# Swapping side chains on a minibinder for FliW

The starting design is a 69-residue minibinder with three helices joined by loops. It has no well-defined placement on its target, the flagellar assembly factor FliW from Paenibacillus. All structures and binding effects here are computed, not measured.

Target sequence: MHVPNMENEEVRVKEEVFEFKNGIPGFEQYNRYMIQSHDEYFSILQSVENEGVAFIITNPFIFFNEYEFELSDNDQELLGITNIKDVVVRSIVTWGDDPTKTTTNLMAPIILNVQNKRGRQVVLYPTPYNSKHPLLIQDSGKKGGEE

Starting binder: MRERQEELLQELLDDMGQPPILASLMSDEEVRESLKRIKEYIENGEFFGEPNEYSYEVILEIIDEVLSE

The predicted pose of the binder on its target:
């Protein structure tokens, strides 16, 4: 299933609890997350099982207009996806003290099925996308682009 | 104290674009279990978008070495 740039409705995911059957990589013991909107660009994926476990997430299509990927048959089955219109895509955001170093994980998006309230972090392989893709597209650091 | 295990886990999670771990939230056993699960994901081709098996093989060897300590 090809997942193009889609404008997902925030209303369909706000305040909903999603079941991550096998958890999120590195955090597999937590299987239930709630999405809490923070602002227009960022939300919190909050474990309902442990207050100390939460992820900052964004809609990657807002920042990366050409972002797209193929969702495997296996991931579609695990998520119970039968209609692409039920698919919501988010990406985990990592920020530090320097906002120009903020990154988002385009290699492994969070896929939500808003029809059945299932979620899964899906690793796209092979993919041109990076797990630490710069979010603010700044080069003020002068960190030698080989490219 | 399993400092090397925790450091390796933090690096692998960072490579995967995951948030850093608050070390106080995970026991030594949880750190080891997370490393074992990451190894399984690498072996199944589910964790890194790395096309070169030599890179995966080195990571797996490092995980095995760290877990054997």
């Amino acid at each position: 299933m090809h997942v193009p740039n889609m404008e997902n409705e925030e209303v369909r995911v706000k305040e909903e609890v999603f079941e991550f059957k096998n958890g999120i990589p590195g955090f597999e013991q937590y299987n239930r997350y709630m999405i809490q909107s923070h602002d227009e660009y960022f939300s919190i994926l909050q474990s309902v099982e442990n207050e100390g476990v939460a992820f900052i997430i964004t809609n990657p299509f807002i920042f990366f207009n050409e972002y797209e990927f193929e969702l495997s048959d296996n991931d579609q089955e695990l998520l119970g996806i039968t209609n692409i219109k039920d698919v919501v895509v988010r990406s985990i955001v990592t920020w530090g003290d320097d906002p120009t170093k903020t990154t988002t994980n385009l290699m492994a998006p969070i896929i939500l099925n808003v029809q059945n309230k299932r979620g899964r972090q899906v690793v796209l392989y092979p993919t041109p996308y990076n797990s630490k893709h710069p979010l603010l597209i700044q080069d003020s650091g002068k960190k030698g682009g080989e490219e | 104290m399993r400092e090397r295990q925790e450091e390796l886990l933090q690096e692998l999670l960072d490579d995967m674009g995951q948030p850093p771990i608050l070390a106080s939230l995970m026991s030594d056993e949880e750190v080891r279990e997370s490393l074992k699960r990451i190894k399984e994901y690498i072996e199944n081709g589910e964790f890194f978008g790395e096309p070169n098996e030599y890179s995966y093989e080195v990571i797996l060897e490092i995980i095995d070495e760290v877990l054997s300590e």

Each candidate adds swaps to the current lead, the best binder so far, and is compared with it.

## Candidate 1

Does L13N/S34R/E50Y make a better binder?

No, a worse one is predicted. The swaps make helix 1 more polar, add charge to helix 2 and put an aromatic ring in a loop. Neither version docks convincingly, so contacts cannot explain the drop.

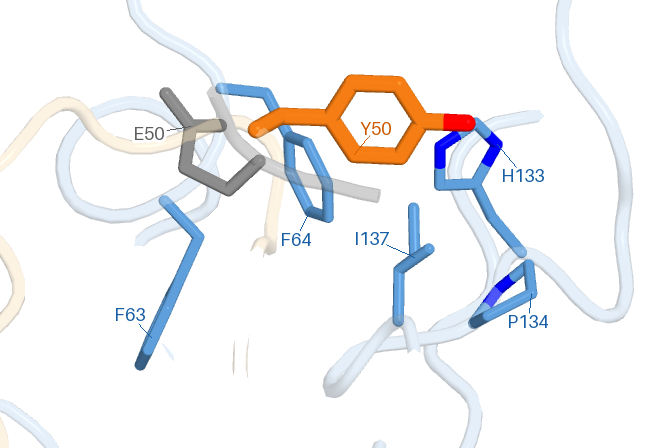
E50Y near target F63, F64 and H133, with the old binder overlaid on the new pose; old side chains are gray, new ones orange and target residues blue. In every panel, a dashed line is a polar contact in that particular model; some don't hold up in repeat predictions, and the text doesn't count them.

## Candidate 2

For binding, is M16S/G17L an upgrade or a downgrade?

A predicted downgrade. Helix 1 loses a hydrophobic methionine and the following loop loses a flexible glycine. Either could matter, but the placement remains uncertain.

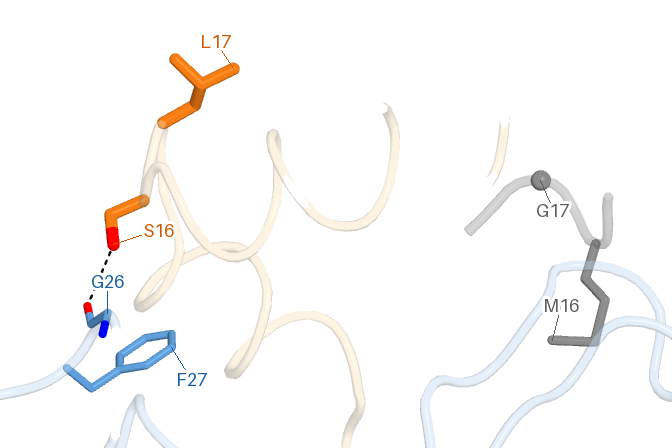
M16S and G17L near target G26 and F27, with the old binder overlaid.

## Candidate 3

Would you call G17H/R37Y/E46V a gain or a loss?

Seemingly a loss in modelled binding. Histidine replaces the loop glycine, while helix 2 and the next loop each shed a charge. No dependable interface emerges to show why this hurts.

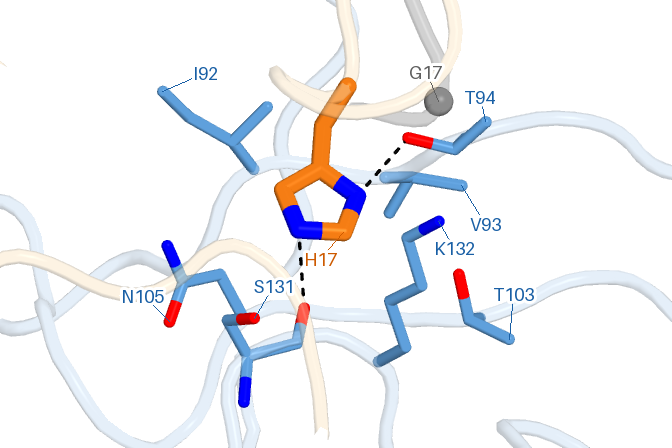
G17H near target T94, N105 and S131, with the old binder overlaid.

## Candidate 4

The G17N/F48S candidate and the current lead bind about equally: true or false?

False; it is predicted to bind worse. Both loop positions become small polar residues, at the cost of an aromatic ring. With the docking unresolved, the cause stays open.

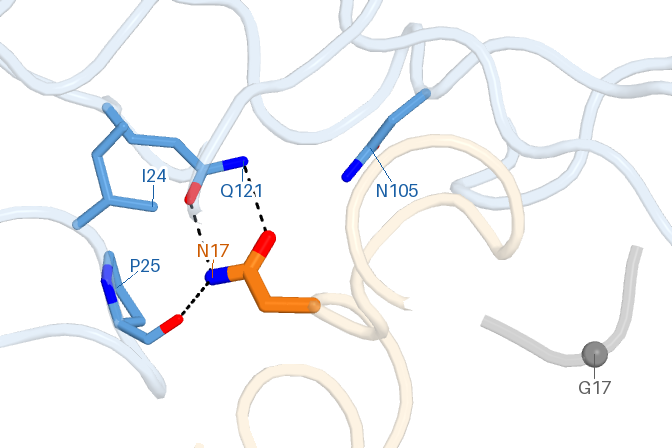
G17N near target P25, N105 and Q121, with the old binder overlaid.

## Candidate 5

True or false: E6Y/P19D/S34L weakens binding?

False; predicted binding hardly shifts. Helices 1 and 2 gain hydrophobic surface and a rigid loop proline becomes an acid, yet the binder still finds no clear seat. The start remains the current lead.

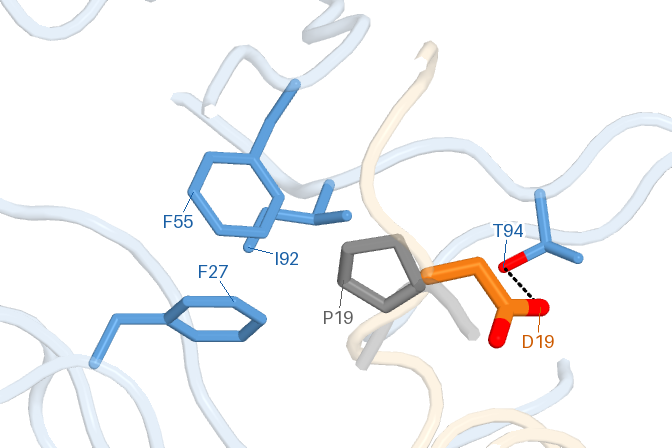
P19D near target F27, F55, I92 and T94.

## Candidate 6

How does L25M/E50D rate for binding?

Neutral, most likely, according to the prediction. This candidate does settle into place: binder M25 rests against target G52 and hydrogen-bonds through its backbone to target N50, while binder D50 makes no lasting contact. A defined pose brings no clear advantage here, and neither swap is kept.

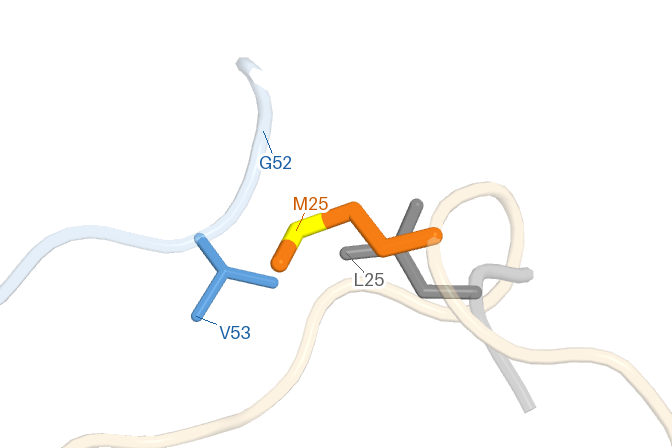
L25M beside target G52 and V53.

## Candidate 7

Does E30R/R37I/F47L improve the binder?

No, it is computed to be worse. Helix 2 has one charge reversed and another removed, and a loop loses an aromatic ring. There are no trustworthy contacts to account for the result.

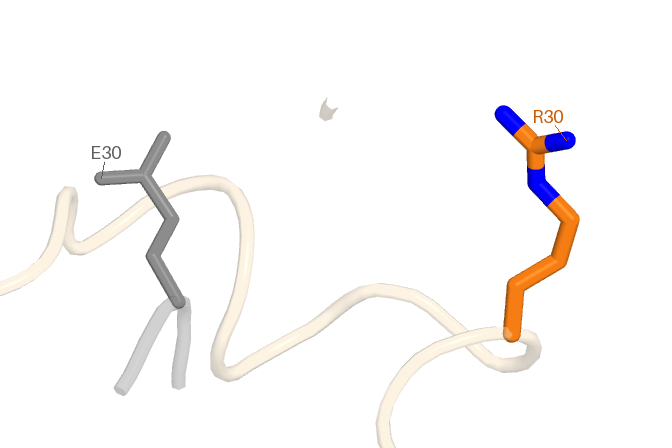
E30R with the old binder overlaid and no target residue near enough to draw.

## Candidate 8

Is G17T/G49M an upgrade or a downgrade?

A downgrade in predicted binding. Two loop glycines acquire side chains, which may restrict useful backbone shapes. That is only an inference, since the binder's position is still unclear.

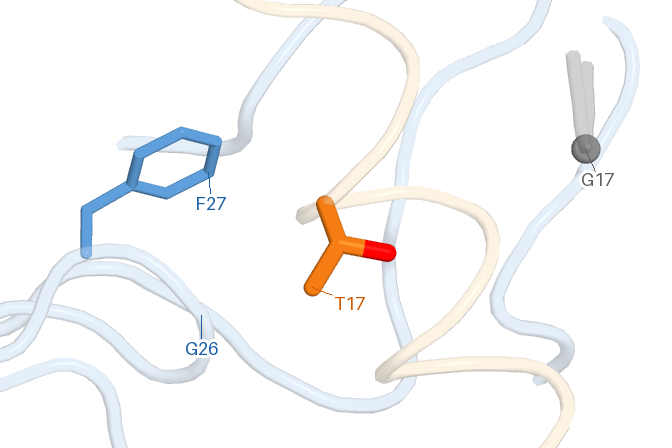
G17T near target G26 and F27, with the old binder overlaid.

## Candidate 9

In your view, is M16A/P19K/L25F a gain or a loss?

Apparently a loss, as modelled. The end of helix 1 is trimmed, and the following loop gains a charge and a ring. No reliable pose reveals which change is costly.

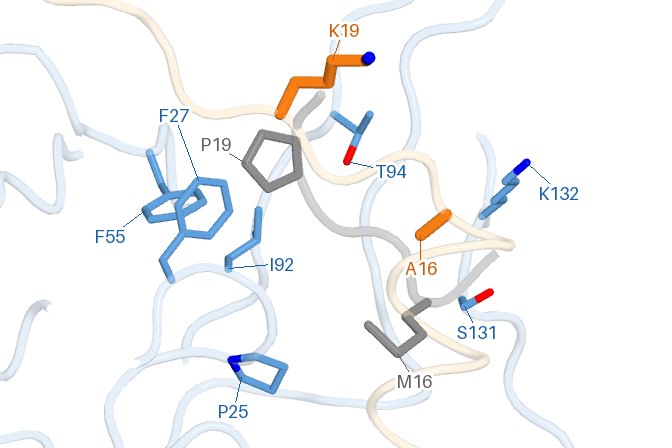
M16A and P19K near target P25, F27, F55 and T94.

## Candidate 10

The G17D/Q18N/E50P candidate binds about as well as the current lead: true or false?

False; weaker binding is expected. These loop swaps add an acid, shorten an amide and introduce a proline, again without a settled pose. Every replacement of binder G17 has fared worse, hinting that its flexibility matters, though none was tested alone.

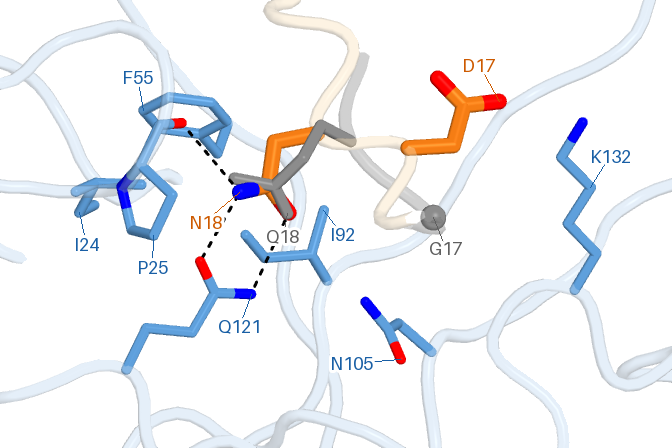
G17D and Q18N near target P25, N105, Q121 and K132.

## Candidate 11

True or false: P20I/I21M/L22F makes a weaker binder?

False; predicted binding becomes far stronger. The previously unplaced loop now lies along a target strand. Binder I20 nestles against target F27, V53 and F55; binder M21 reaches target I44, A54 and I56; and binder F22 covers target G52 and A54. Backbone hydrogen bonds join binder M21 to target A54 and binder F22 to target G52.

The loop seems to pair like an extra strand while burying hydrophobic side chains, and losing the proline may ease that shape. The three swaps share the credit and enter the current lead.

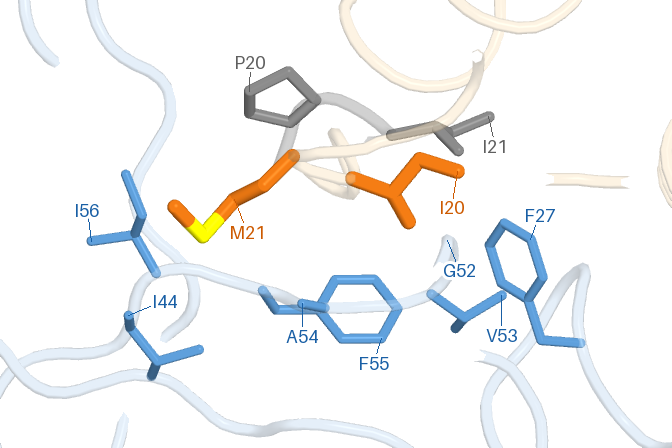
P20I and I21M by target F27, I44 and G52 through I56, with the old binder overlaid.

## Candidate 12

How would you rate D15F/L25K/E30D?

Beneficial, most likely, as computed. On helix 2, binder E30 hydrogen-bonded to target N50; the shorter D30 bonds to both target N50 and Y30, perhaps fitting this polar spot better. Binder F15 only grazes target S131 and K132, as the aspartate did. Binder K25 leans on target E51 like the leucine before it, now with a complementary charge. All three swaps carry forward, their separate effects unknown.

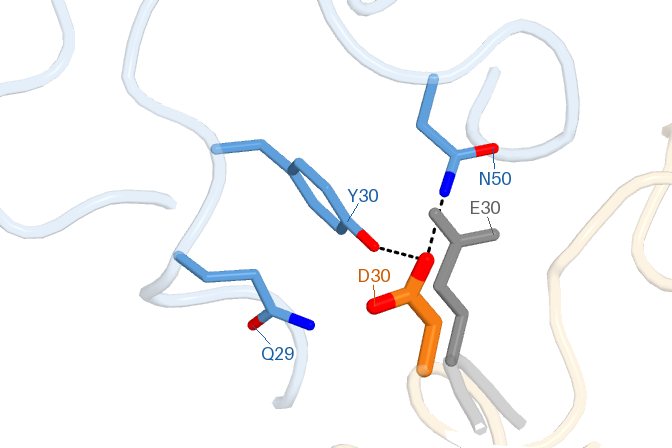
E30D beside target Q29, Y30 and N50.

## Candidate 13

Does I20P/M21I/F22L make a better binder?

No, a far worse one is predicted. Restoring the original loop residues shifts the pose and removes both backbone bonds to target G52 and A54. Binder P20 and L22 merely brush target F27 and G52, respectively, and binder I21 meets only target F27.

New contacts, including binder P19 against target F55, do not compensate. The trio appears essential even with the later swaps present, and the current lead keeps it.

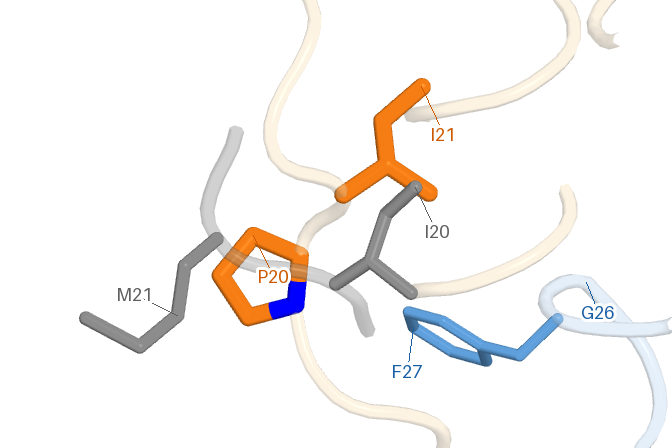
I20P and M21I near target G26 and F27, with the old binder overlaid.

## Candidate 14

Is S24D/Y41R/Y56D an upgrade or a downgrade for binding?

A predicted upgrade. On helix 2, binder R41 keeps the tyrosine's contact with target P25 and turns its hydrogen bond to target E28 into a salt bridge. Arginine plausibly suits this spot by combining a long carbon stem with a positive tip.

Binder positions 24 (loop) and 56 (helix 3) have no persistent target contact before or after. Elsewhere, the backbones of binder M16 and G17 gain bonds to target N105, while binder D14 loses its backbone bond to target K132. The swaps are kept as a group.

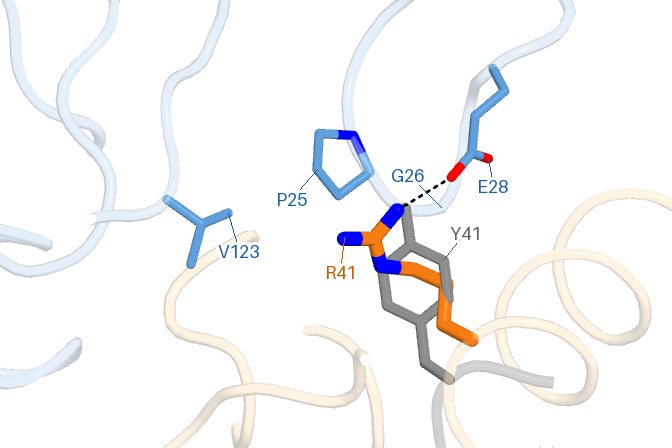
Y41R beside target P25, G26, E28 and V123.

## Candidate 15

Would you judge D14E/I20G/D30E a gain or a loss?

Seemingly a large loss in predicted binding. On helix 1, binder E14 preserves the salt bridge to target K132, and on helix 2, binder E30 exchanges target N50 for Y30. Binder G20, lacking a side chain, only skims the patch that isoleucine covered.

Its neighbours loosen too: binder M21 leaves target I56, and binder F22 loses its backbone bond to target G52 and its contact with target A54. I20G is the likeliest cause, though it is not isolated.

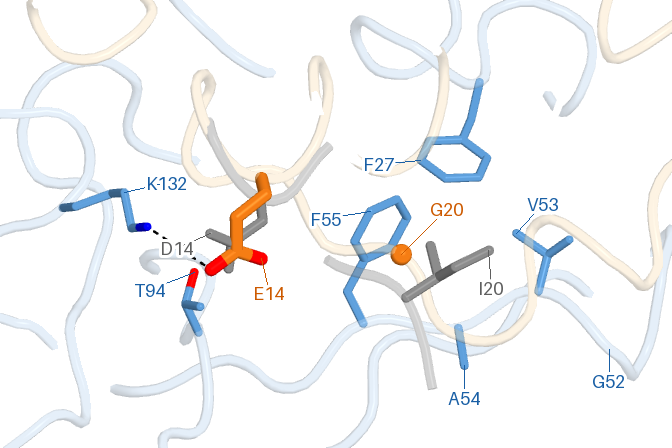
D14E and I20G near target F27, V53, F55 and K132.

## Candidate 16

The A23I/I59L candidate and the current lead bind about equally: true or false?

False; it is predicted to bind better. Binder I23 in the loop hardly reaches target G52, just like the alanine, and position 59 on helix 3 stays out of steady contact. Binder Q18 gains a hydrogen bond to the backbone of target P25. Direct contacts do not explain the gain, which may be indirect. Both swaps are kept.

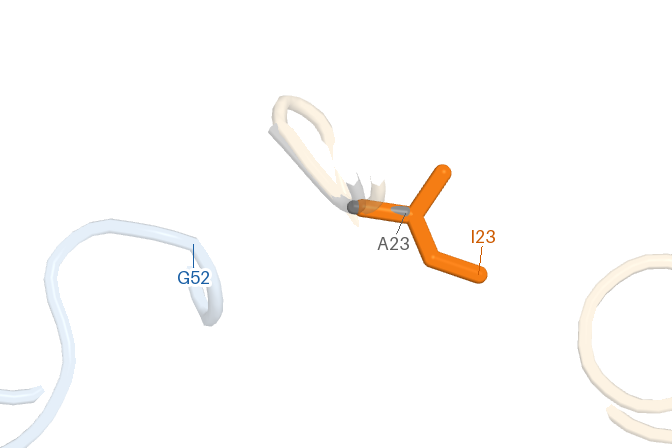
A23I beside target G52.

## Candidate 17

True or false: L13Y/Q18L/R37Y weakens binding?

True; predicted binding is far weaker, and the defined pose disappears. In the current lead, binder L13 on helix 1 touches target F27, and binder R37 on helix 2 lies against target G26 and E28. Binder Q18 hydrogen-bonds to target N105, Q121 and the P25 backbone. Leucine's side chain cannot make such bonds, and the tyrosines may crowd their sites, but the effects cannot be separated.

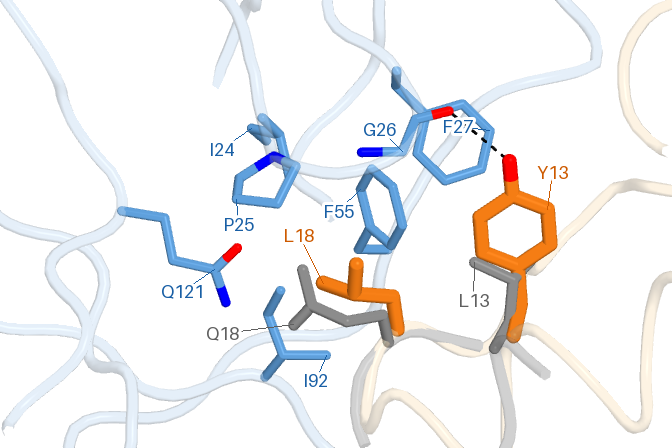
L13Y and Q18L near target P25, F27, F55 and Q121.

## What FliW wants from a binder

Candidate 16 is the overall best, with a confidently modelled interface and far better predicted binding than the start. It carries D15F/P20I/I21M/L22F/A23I/S24D/L25K/E30D/Y41R/Y56D/I59L.

Final binder: MRERQEELLQELLDFMGQPIMFIDKMSDEDVRESLKRIKERIENGEFFGEPNEYSDEVLLEIIDEVLSE

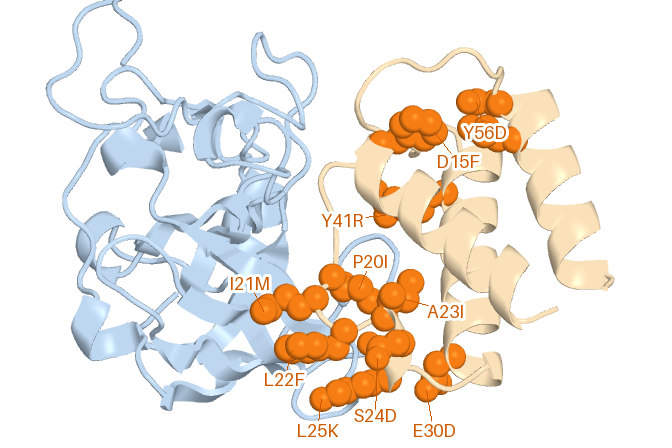
The final complex, with the target pale blue, the binder pale orange and side chains that differ from the start as orange spheres.

Above all, the predictions favor hydrophobic binder residues I20, M21 and F22, which cover target F27, I44 and G52 through I56, with backbone pairing at target G52 and A54. Binder L13 and M26 add nonpolar contact with target F27, and aromatic binder F48 meets target P25, M107, A108 and V123.

Around this core, they favor matched polar groups: an amide at binder 18 for target N105 and Q121, a positive charge at binder 41 for target E28, an acid at binder 14 for target K132, and a short acid at binder 30 for target N50.

They argue against proline or glycine at binder 20, replacing binder G17, leucine at binder 18 and tyrosine at binder 13 or 37. Each warning rests on swaps made in combination.